Nanobody design against a DUF3168 domain-containing protein

Target sequence: MNYQAIRAAYEAPIATACAALSPAVPVFFDNLAASTLTSTSEYVLVNISFGLTTETALKTDFDYVRGSIVCRVHTPKGKGSTRNQTIINAITGAFQTLNATPRAAGAGVYARVGQISGPTFDAPVDLPHYIGRFSCGFTATVYP

Starting nanobody, numbered sequentially along the chain: EVQLVESGGGLVQAGGSLRLSCVASGISLENDYTAWYRQPPGNERDWVATILGDSTEYADSVKGRFTVSRDNAKNTLYLQMNSLEPEDTATYYCWDDLANIWGQGTLVTVSS

Predicted structure:
């Protein structure tokens, strides 16, 4: 199972969409250090969690790999919600494009995401950031 | 199941120190956005401190006296509280952004 290729299939559209914003918005995935971030930074935190793989016990031609993606969009307190929602729309738009143009990647990964849950803006008061959260499940088909 | 459990509260005299712990289970705190809040008796919950990676932020009322830190090996968030004042009396809660959950809280009482 090539988890790096599966992660790349989901991470790349998010990173590309955020890099295309003006100004560009940095995206941090589970394994990145965030030591340079401050209360004035705009950024996206992305957590990709793998669930149980649905194996085809009678077949070895491909596997289904399931999981979830949680995106947390941070904009400085006091900038209002518009910029936060613009960033969210860029990411969810990239997911819509991903679903509309499924690809056979050179690594044998066909990536799709499920229904978007959220966005919600229910972080506790007075944090240094306004935080928009949304999530979706994914199913990747992996061809050996 | 995801849980946060605070501990380390108690009675302390003004000018004293106390370290609170928040142990997470079912979720990793590494690279997570986490915070300490406090609720004084009869009042609303107030933000105390936030940690994300190596970056920390503090409410003005505790800046210089309180330090938030994280031990990734123990999956534990700490709040070191120095130079405690009676106004610091509150139930202290930890909060986690990824799961959007709170702990049950630990009571700190600072006597004059």
């Amino acid at each position: 199972m090539n988890y790096q290729a599966i992660r790349a299939a989901y991470e790349a559209p998010i990173a590309t969409a955020c890099a295309a914003l003006s100004p560009a918005v940095p995206v941090f995935f589970d394994n990145l250090a965030a030591s340079t971030l401050t209360s004035t930074s705009e950024y996206v935190l992305v957590n990709i969690s793998f669930g149980l793989t649905t194996e085809t016990a009678l077949k070895t031609d491909f596997d289904y790999v399931r999981g979830s993606i949680v995106c947390r969009v941070h904009t400085p307190k006091g900038k209002g919600s518009t910029r936060n929602q613009t960033i969210i729309n860029a990411i969810t738009g990239a997911f819509q494009t991903l679903n509309a143009t499924p690809r056979a990647a050179g690594a044998g990964v066909y990536a799709r995401v499920g229904q978007i849950s959220g966005p919600t803006f229910d972080a506790p008061v007075d944090l240094p950031h306004y935080i928009g959260r949304f999530s979706c499940g994914f199913t990747a088909t992996v061809y050996p | 199941e995801v849980q946060l459990v605070e501990s380390g509260g108690g009675l302390v005299q003004a000018g004293g120190s106390l370290r609170l712990s928040c142990v997470a289970s079912g979720i990793s705190l590494e690279n997570d956005y986490t915070a300490w809040y406090r609720q004084p008796p009869g009042n609303e919950r107030d933000w105390v401190a936030t940690i994300l990676g190596d970056s920390t932020e503090y409410a003005d009322s505790v800046k210089g006296r309180f330090t938030v830190s994280r031990d990734n090996a123990k999956n534990t968030l700490y709040l070191q509280m120095n130079s405690l004042e009676p106004e610091d009396t509150a139930t202290y809660y930890c909060w986690d952004d990824l799961a959007n959950i709170w702990g049950q809280g630990t009571l700190v009482t600072v006597s004059s």

Nothing here was measured in an experiment; all structures and effects on binding are computed predictions.

Design 1. Ser55Asn changed a CDR2 residue of the nanobody that hydrogen-bonded to the backbone of target Leu37. Predicted binding was essentially unchanged. Asn55 rested against target Thr38 instead, and a few contacts elsewhere disappeared, including those of binder Leu52 with target Ala34 and binder Asp54 with target Ser35. The serine's hydrogen bond therefore seemed dispensable. The starting design remained the running best.

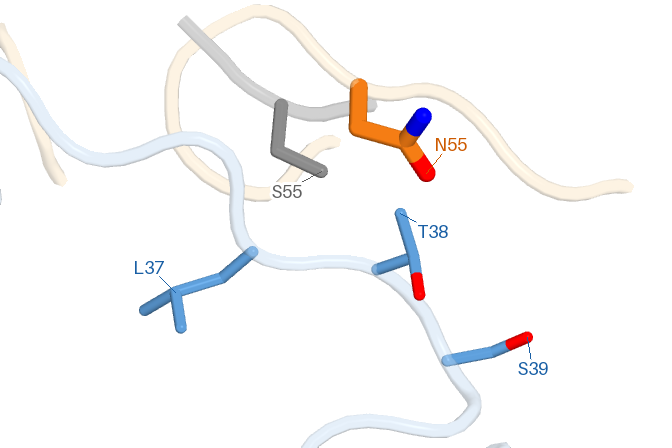
Ser55Asn beside target Leu37, Thr38 and Ser39, with the old side chain in gray, the new one in orange and target residues in blue. Dashes in these pictures mark polar contacts in a single prediction; some don't hold up in repeat predictions, and the text doesn't count them.

Design 2. Asp54Glu lengthened an acidic CDR2 side chain that lay against target Ser35. The mutation made little difference to predicted affinity and was not kept. Glu54 only grazed Ser35, suggesting that this small loop contact contributed little.

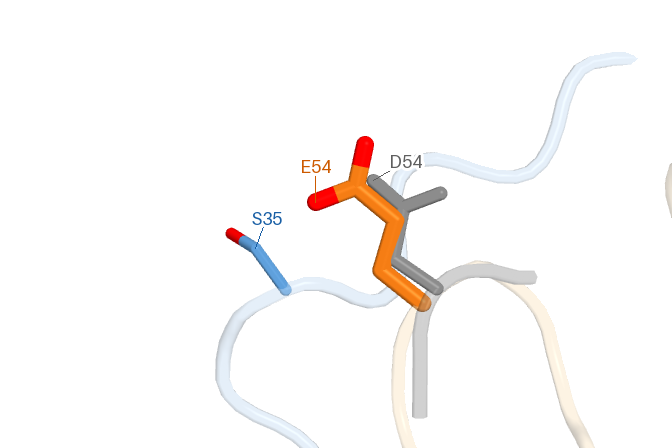
Asp54Glu near target Ser35.

Design 3. Asn31Phe, in CDR1, replaced an amide that hydrogen-bonded to the backbone of target Asp30. Predicted binding was much weaker than for the running best, and the variant could not be placed reliably on the target. A phenyl ring cannot make that hydrogen bond, and it may also have been too bulky to sit so close to the target's loop.

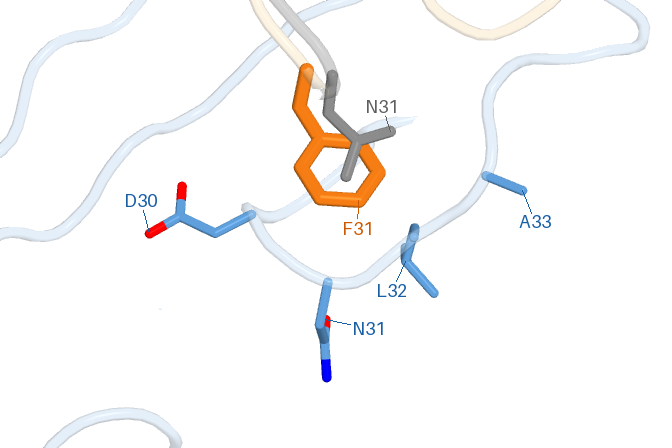
Asn31Phe overlaid on the earlier design's pose, with target Asp30, Asn31, Leu32 and Ala33.

Design 4. Asp54His/Ser55Gly altered the adjacent CDR2 residues that touched target Ser35 and the backbone of target Leu37. The pair brought neither a predicted gain nor a loss, so the starting design stayed. His54 still lay against Ser35, Gly55 hardly reached Leu37, and binder Glu57 gained a hydrogen bond to the backbone of target Ser39. Together with the first two designs, this pointed to a tolerant edge of the interface.

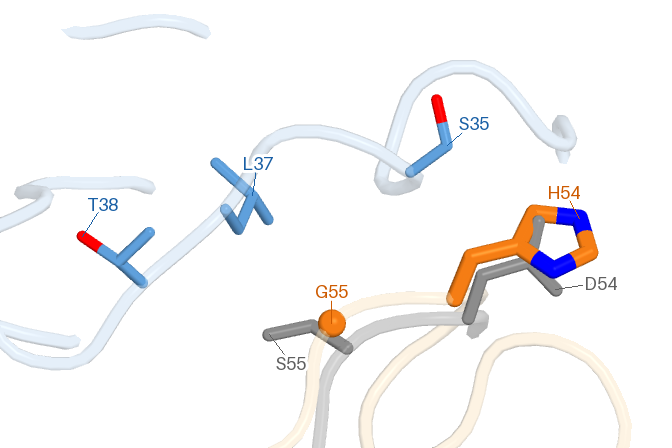
Asp54His/Ser55Gly with target Ser35, Leu37 and Thr38.

Design 5. Trp95Leu exchanged a CDR3 residue whose rings packed against target Ala123, Pro124 and Leu127. The result was a large predicted loss, with no dependable model of the complex, and the tryptophan was retained. Leucine is also hydrophobic, but it probably lacked the broad, flat surface needed to cover this stretch of loop.

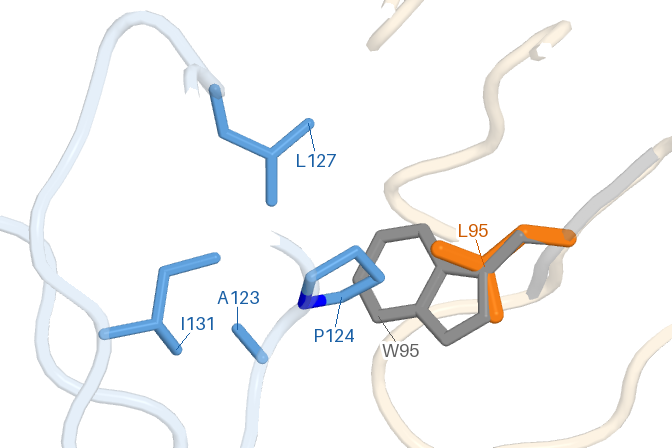
Trp95Leu superimposed on the earlier design's pose, with target Ala123, Pro124, Leu127 and Ile131.

Design 6. Tyr33Leu/Leu98Glu combined mutations in CDR1 and CDR3. Tyr33 had packed against target His74 and Ile131 and hydrogen-bonded to His129, while Leu98 had contacted target Asn47, Val70 and Arg72. The pair was predicted to improve binding and became the running best. Leu33 rested on His129, and Glu98 kept both the Arg72 contact and a backbone hydrogen bond to target Arg133. Binder Tyr37 gained a hydrogen bond to the backbone of target Pro124, although some packing elsewhere was lost. The smaller residue at 33 may have let the nanobody settle differently, but this design alone could not assign credit to either mutation.

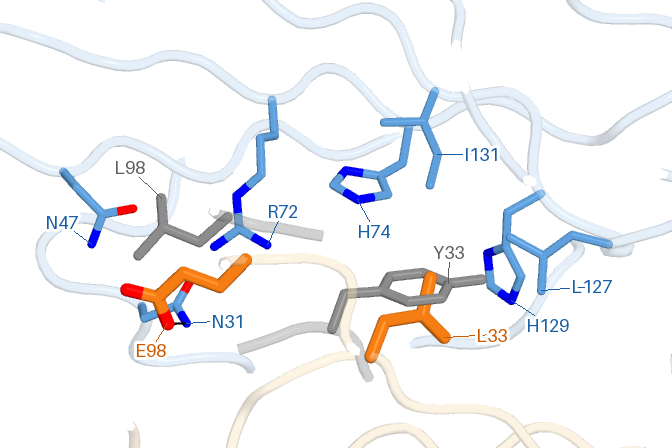
Tyr33Leu/Leu98Glu among target residues including Asn47, Arg72, His74, His129 and Ile131.

Design 7. Leu33Asp put a carboxylate where the leucine lay against target His129. Predicted affinity was far lower than for the running best, and the binding pose became uncertain. Tyrosine and leucine had both offered nonpolar surface here. Aspartate offers little, and partly burying its charge was probably costly.

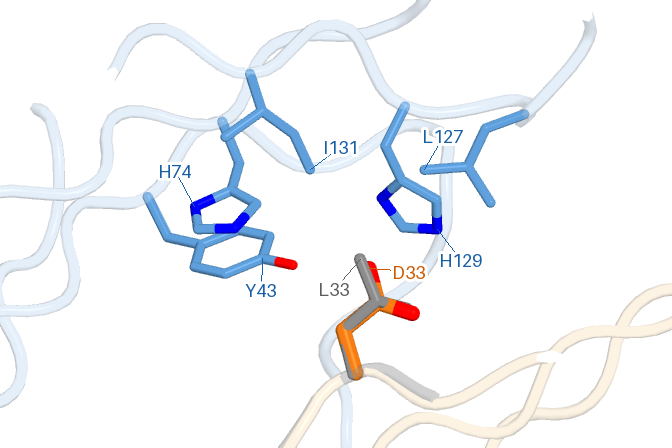
Leu33Asp laid over the earlier design's pose, with target Tyr43, His74, Leu127, His129 and Ile131.

Design 8. Asn100Asp changed a CDR3 amide that hydrogen-bonded to target Asp122 and touched target Arg133. This was predicted to impair binding severely, leaving no trustworthy pose, and was discarded. The two side chains are alike in size, but aspartate cannot donate a hydrogen bond. Repulsion from Asp122 likely outweighed any attraction to the arginine.

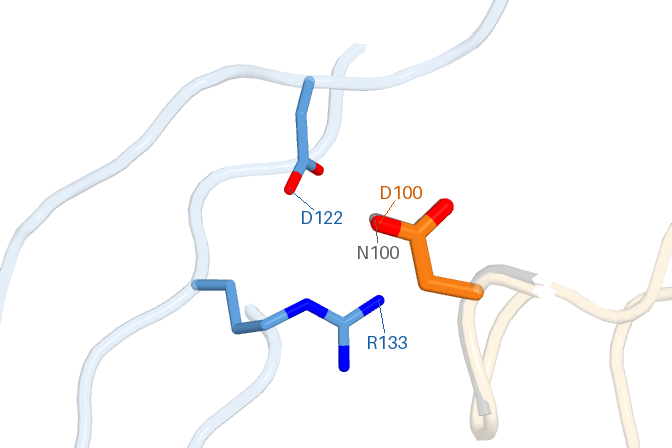
Asn100Asp shown in the earlier design's pose, beside target Asp122 and Arg133.

Design 9. Asp97Asn neutralized a CDR3 residue that formed salt bridges with target Arg72 and Arg133, hydrogen-bonded to target His74, and also bonded to Arg133 through its backbone. Predicted binding was far weaker, and no convincing complex emerged. Since the shape had scarcely changed, the missing negative charge among these basic side chains was the likely cause. Asp97 stayed.

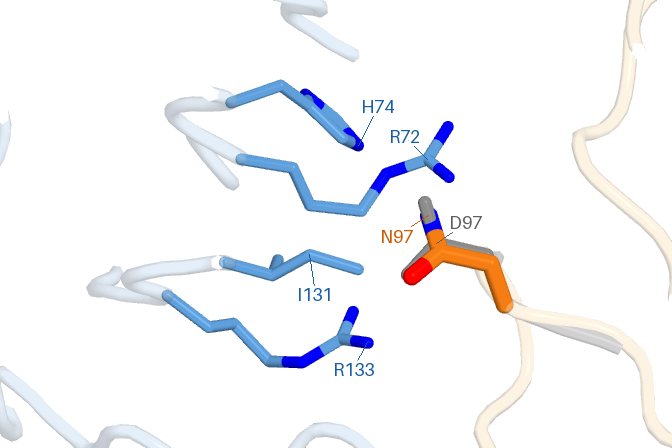
Asp97Asn overlaid on the earlier design's pose, with target Arg72, His74, Ile131 and Arg133.

Design 10. Asp32Tyr replaced a CDR1 residue that made its own salt bridge with target Arg72. A predicted loss followed, and the running best was unchanged. Tyr32 packed against target Leu45 instead, and binder Glu57 lost contact with target Pro128. The ring's new packing apparently did not make up for giving up a polar interaction with the arginine.

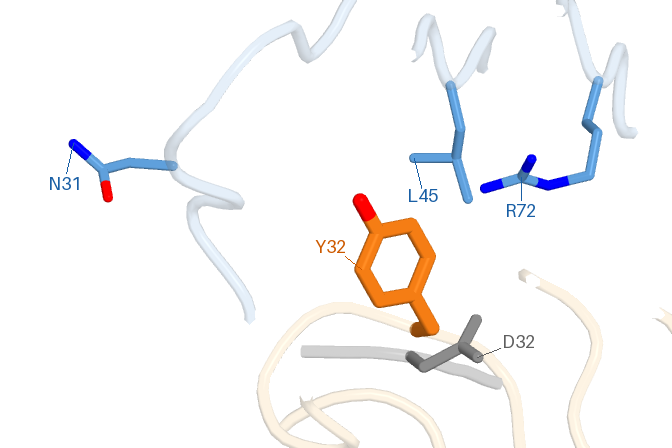
Asp32Tyr with target Asn31, Leu45 and Arg72.

Design 11. Asp32Asn put an amide in place of the same salt-bridging partner of target Arg72. Predicted affinity was higher, and this became the running best, carrying Asn32, Leu33 and Glu98. Asn32 hydrogen-bonded to Arg72, binder Asn31 gained packing against target Asp30 and Leu32, and binder Leu33 reached target His74. Meanwhile, binder Asp97 lost its salt bridge to target Arg133 and binder Glu57 its contact with target Pro128. Position 32 thus seemed to need a compact polar group more than a charge. With Asp97 and Glu98 also beside Arg72, a third acid may have been one too many.

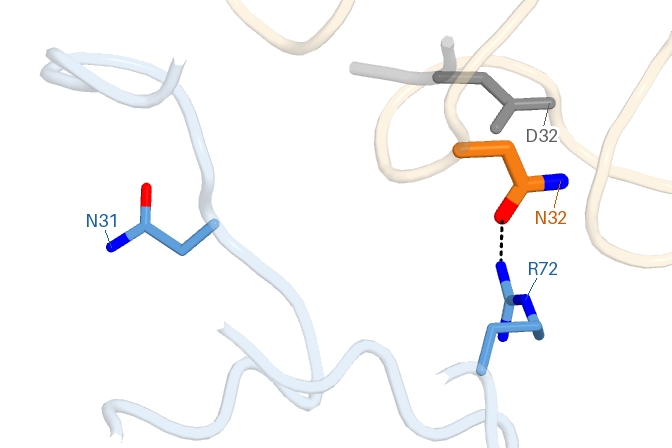
Asp32Asn near target Asn31 and Arg72.

Design 12. Glu98Leu restored the original CDR3 residue in place of a glutamate that by then hydrogen-bonded to target Asn47 and packed against Asn47 and Arg72. The reversal gave a predicted gain and was carried forward as the running best. Leu98 contacted target Asn47, Val70 and Arg72 and kept the backbone bond to Arg133. Covering the nonpolar Val70 was probably worth more than the glutamate's hydrogen bond. This suggested that Tyr33Leu had driven the gain in design 6, although position 32 had changed in the meantime.

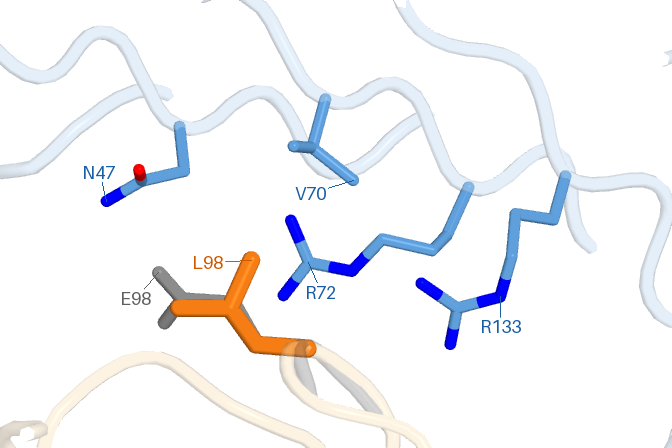
Glu98Leu with target Asn47, Val70, Arg72 and Arg133.

Design 13. Leu52Asn changed a CDR2 side chain nestled against target Leu32, Leu37 and Tyr43. Predicted affinity fell sharply, the pose could no longer be defined with confidence, and Leu52 was kept. An amide would find few hydrogen-bond partners in this hydrophobic patch, which likely explains why position 52 was less forgiving than nearby 54 and 55.

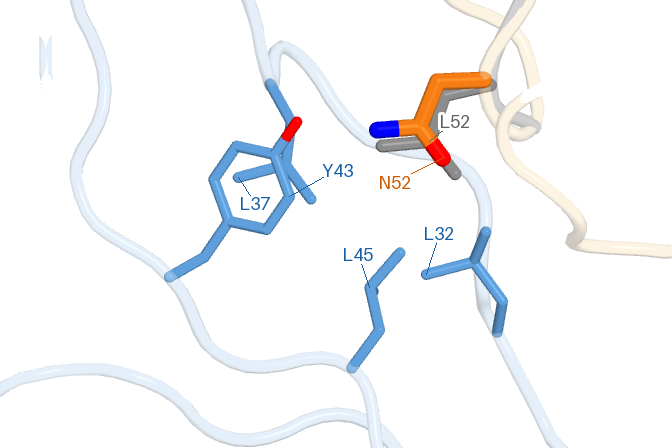
Leu52Asn superimposed on the earlier design's pose, with target Leu32, Leu37, Tyr43 and Leu45.

Design 14. Asp97Glu extended the CDR3 acid that paired with target Arg72 and hydrogen-bonded to target His74. Predicted binding was about level with the running best, which stayed in place. Glu97 preserved both interactions and added packing against His74 and target Ile131, while binder Leu33 lost its His74 contact and binder Asn100 its bond to target Asp122. Set beside Asp97Asn, this implied that charge mattered more than length here.

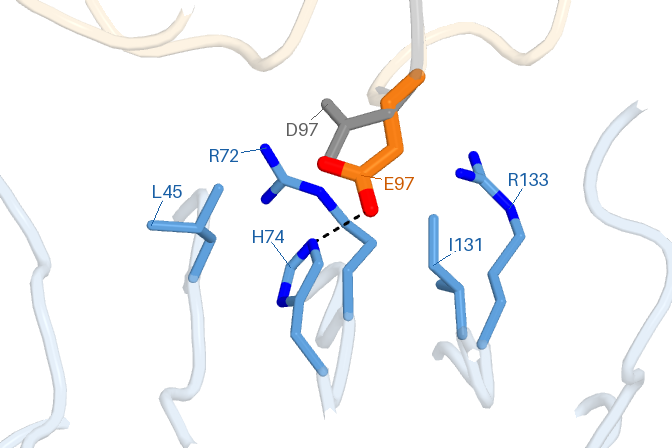
Asp97Glu with target Leu45, Arg72, His74, Ile131 and Arg133.

Design 15. Leu33Pro substituted the CDR1 residue that now packed against target His74 and His129. The mutation was predicted to impair binding greatly, and the model gave no reliable placement. Proline is nonpolar, but it has a short reach, restricts the backbone and lacks an amide hydrogen, so it may have distorted CDR1 as well as uncovering the histidines. Leu33 remained.

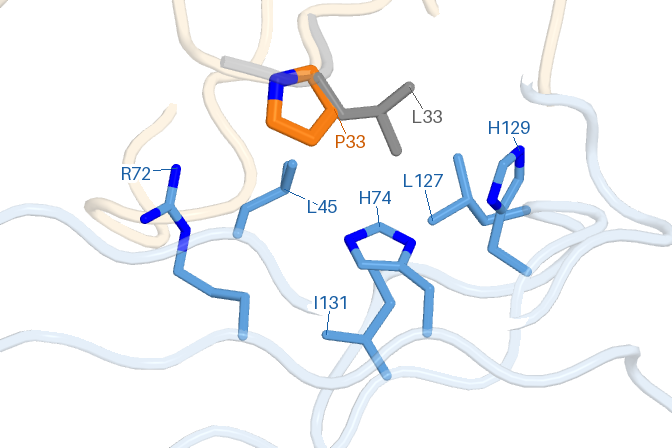
Leu33Pro laid over the earlier design's pose, with target residues including Arg72, His74, His129 and Ile131.

Design 16. Gly53Glu added a side chain at a CDR2 position that only brushed target Leu32. There was a large predicted loss, and the mutation was not kept. Glu53 likewise made little contact with Leu32; binder Asp97 regained its salt bridge to target Arg133, and binder Leu33 lost contact with target His74. These small shifts did not explain the size of the loss. The loop may have depended on a backbone conformation that glycine adopts easily.

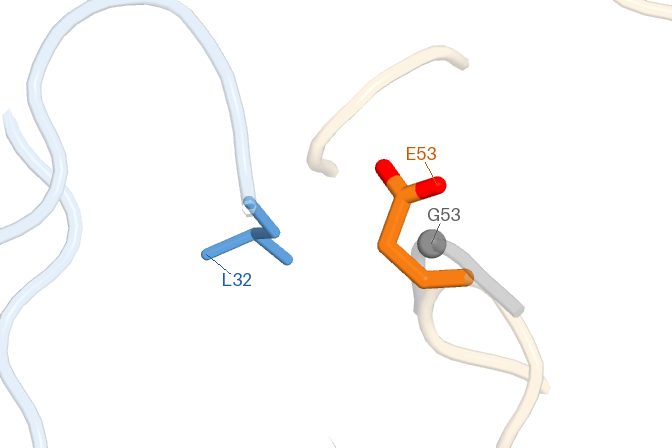
Gly53Glu near target Leu32.

The best overall was design 12, which differed from the start only by Asp32Asn/Tyr33Leu. Its predicted binding was much stronger than that of the starting nanobody, and its interface was modelled with confidence.

Final sequence: EVQLVESGGGLVQAGGSLRLSCVASGISLENNLTAWYRQPPGNERDWVATILGDSTEYADSVKGRFTVSRDNAKNTLYLQMNSLEPEDTATYYCWDDLANIWGQGTLVTVSS

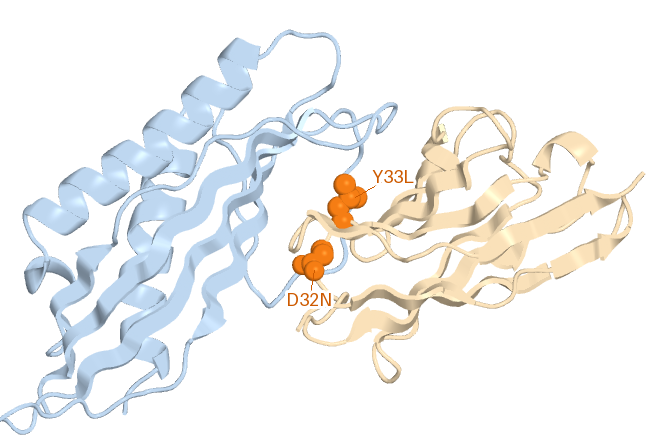
The whole final complex, with the target in pale blue, the nanobody in pale orange and the side chains that differ from the start as orange spheres.

For this target, the predictions favored an acid at binder position 97, either aspartate or glutamate, facing target Arg72 and His74. Around it they favored neutral amides: binder Asn32 at target Arg72, binder Asn100 at target Asp122, and binder Asn31 against the loop holding target Asp30. Leucines suited three patches, with position 33 on target His74 and His129, position 52 on target Leu32, Leu37 and Tyr43, and position 98 over target Val70. Binder Trp95 covered target Pro124 and Leu127, on a loop also contacted by the framework residues Tyr37, Trp47 and Trp102, which were never varied.

Binder positions 54 and 55 tolerated the mutations tried, whereas 53 was better left as glycine. The predictions argued against aromatic rings at 31 and 32, aspartate or proline at 33, a polar residue at 52, a smaller side chain at 95, and removal of the charge at 97. They also disfavored extra acids at 32, 98 and 100, even though each of these positions lay beside a target arginine.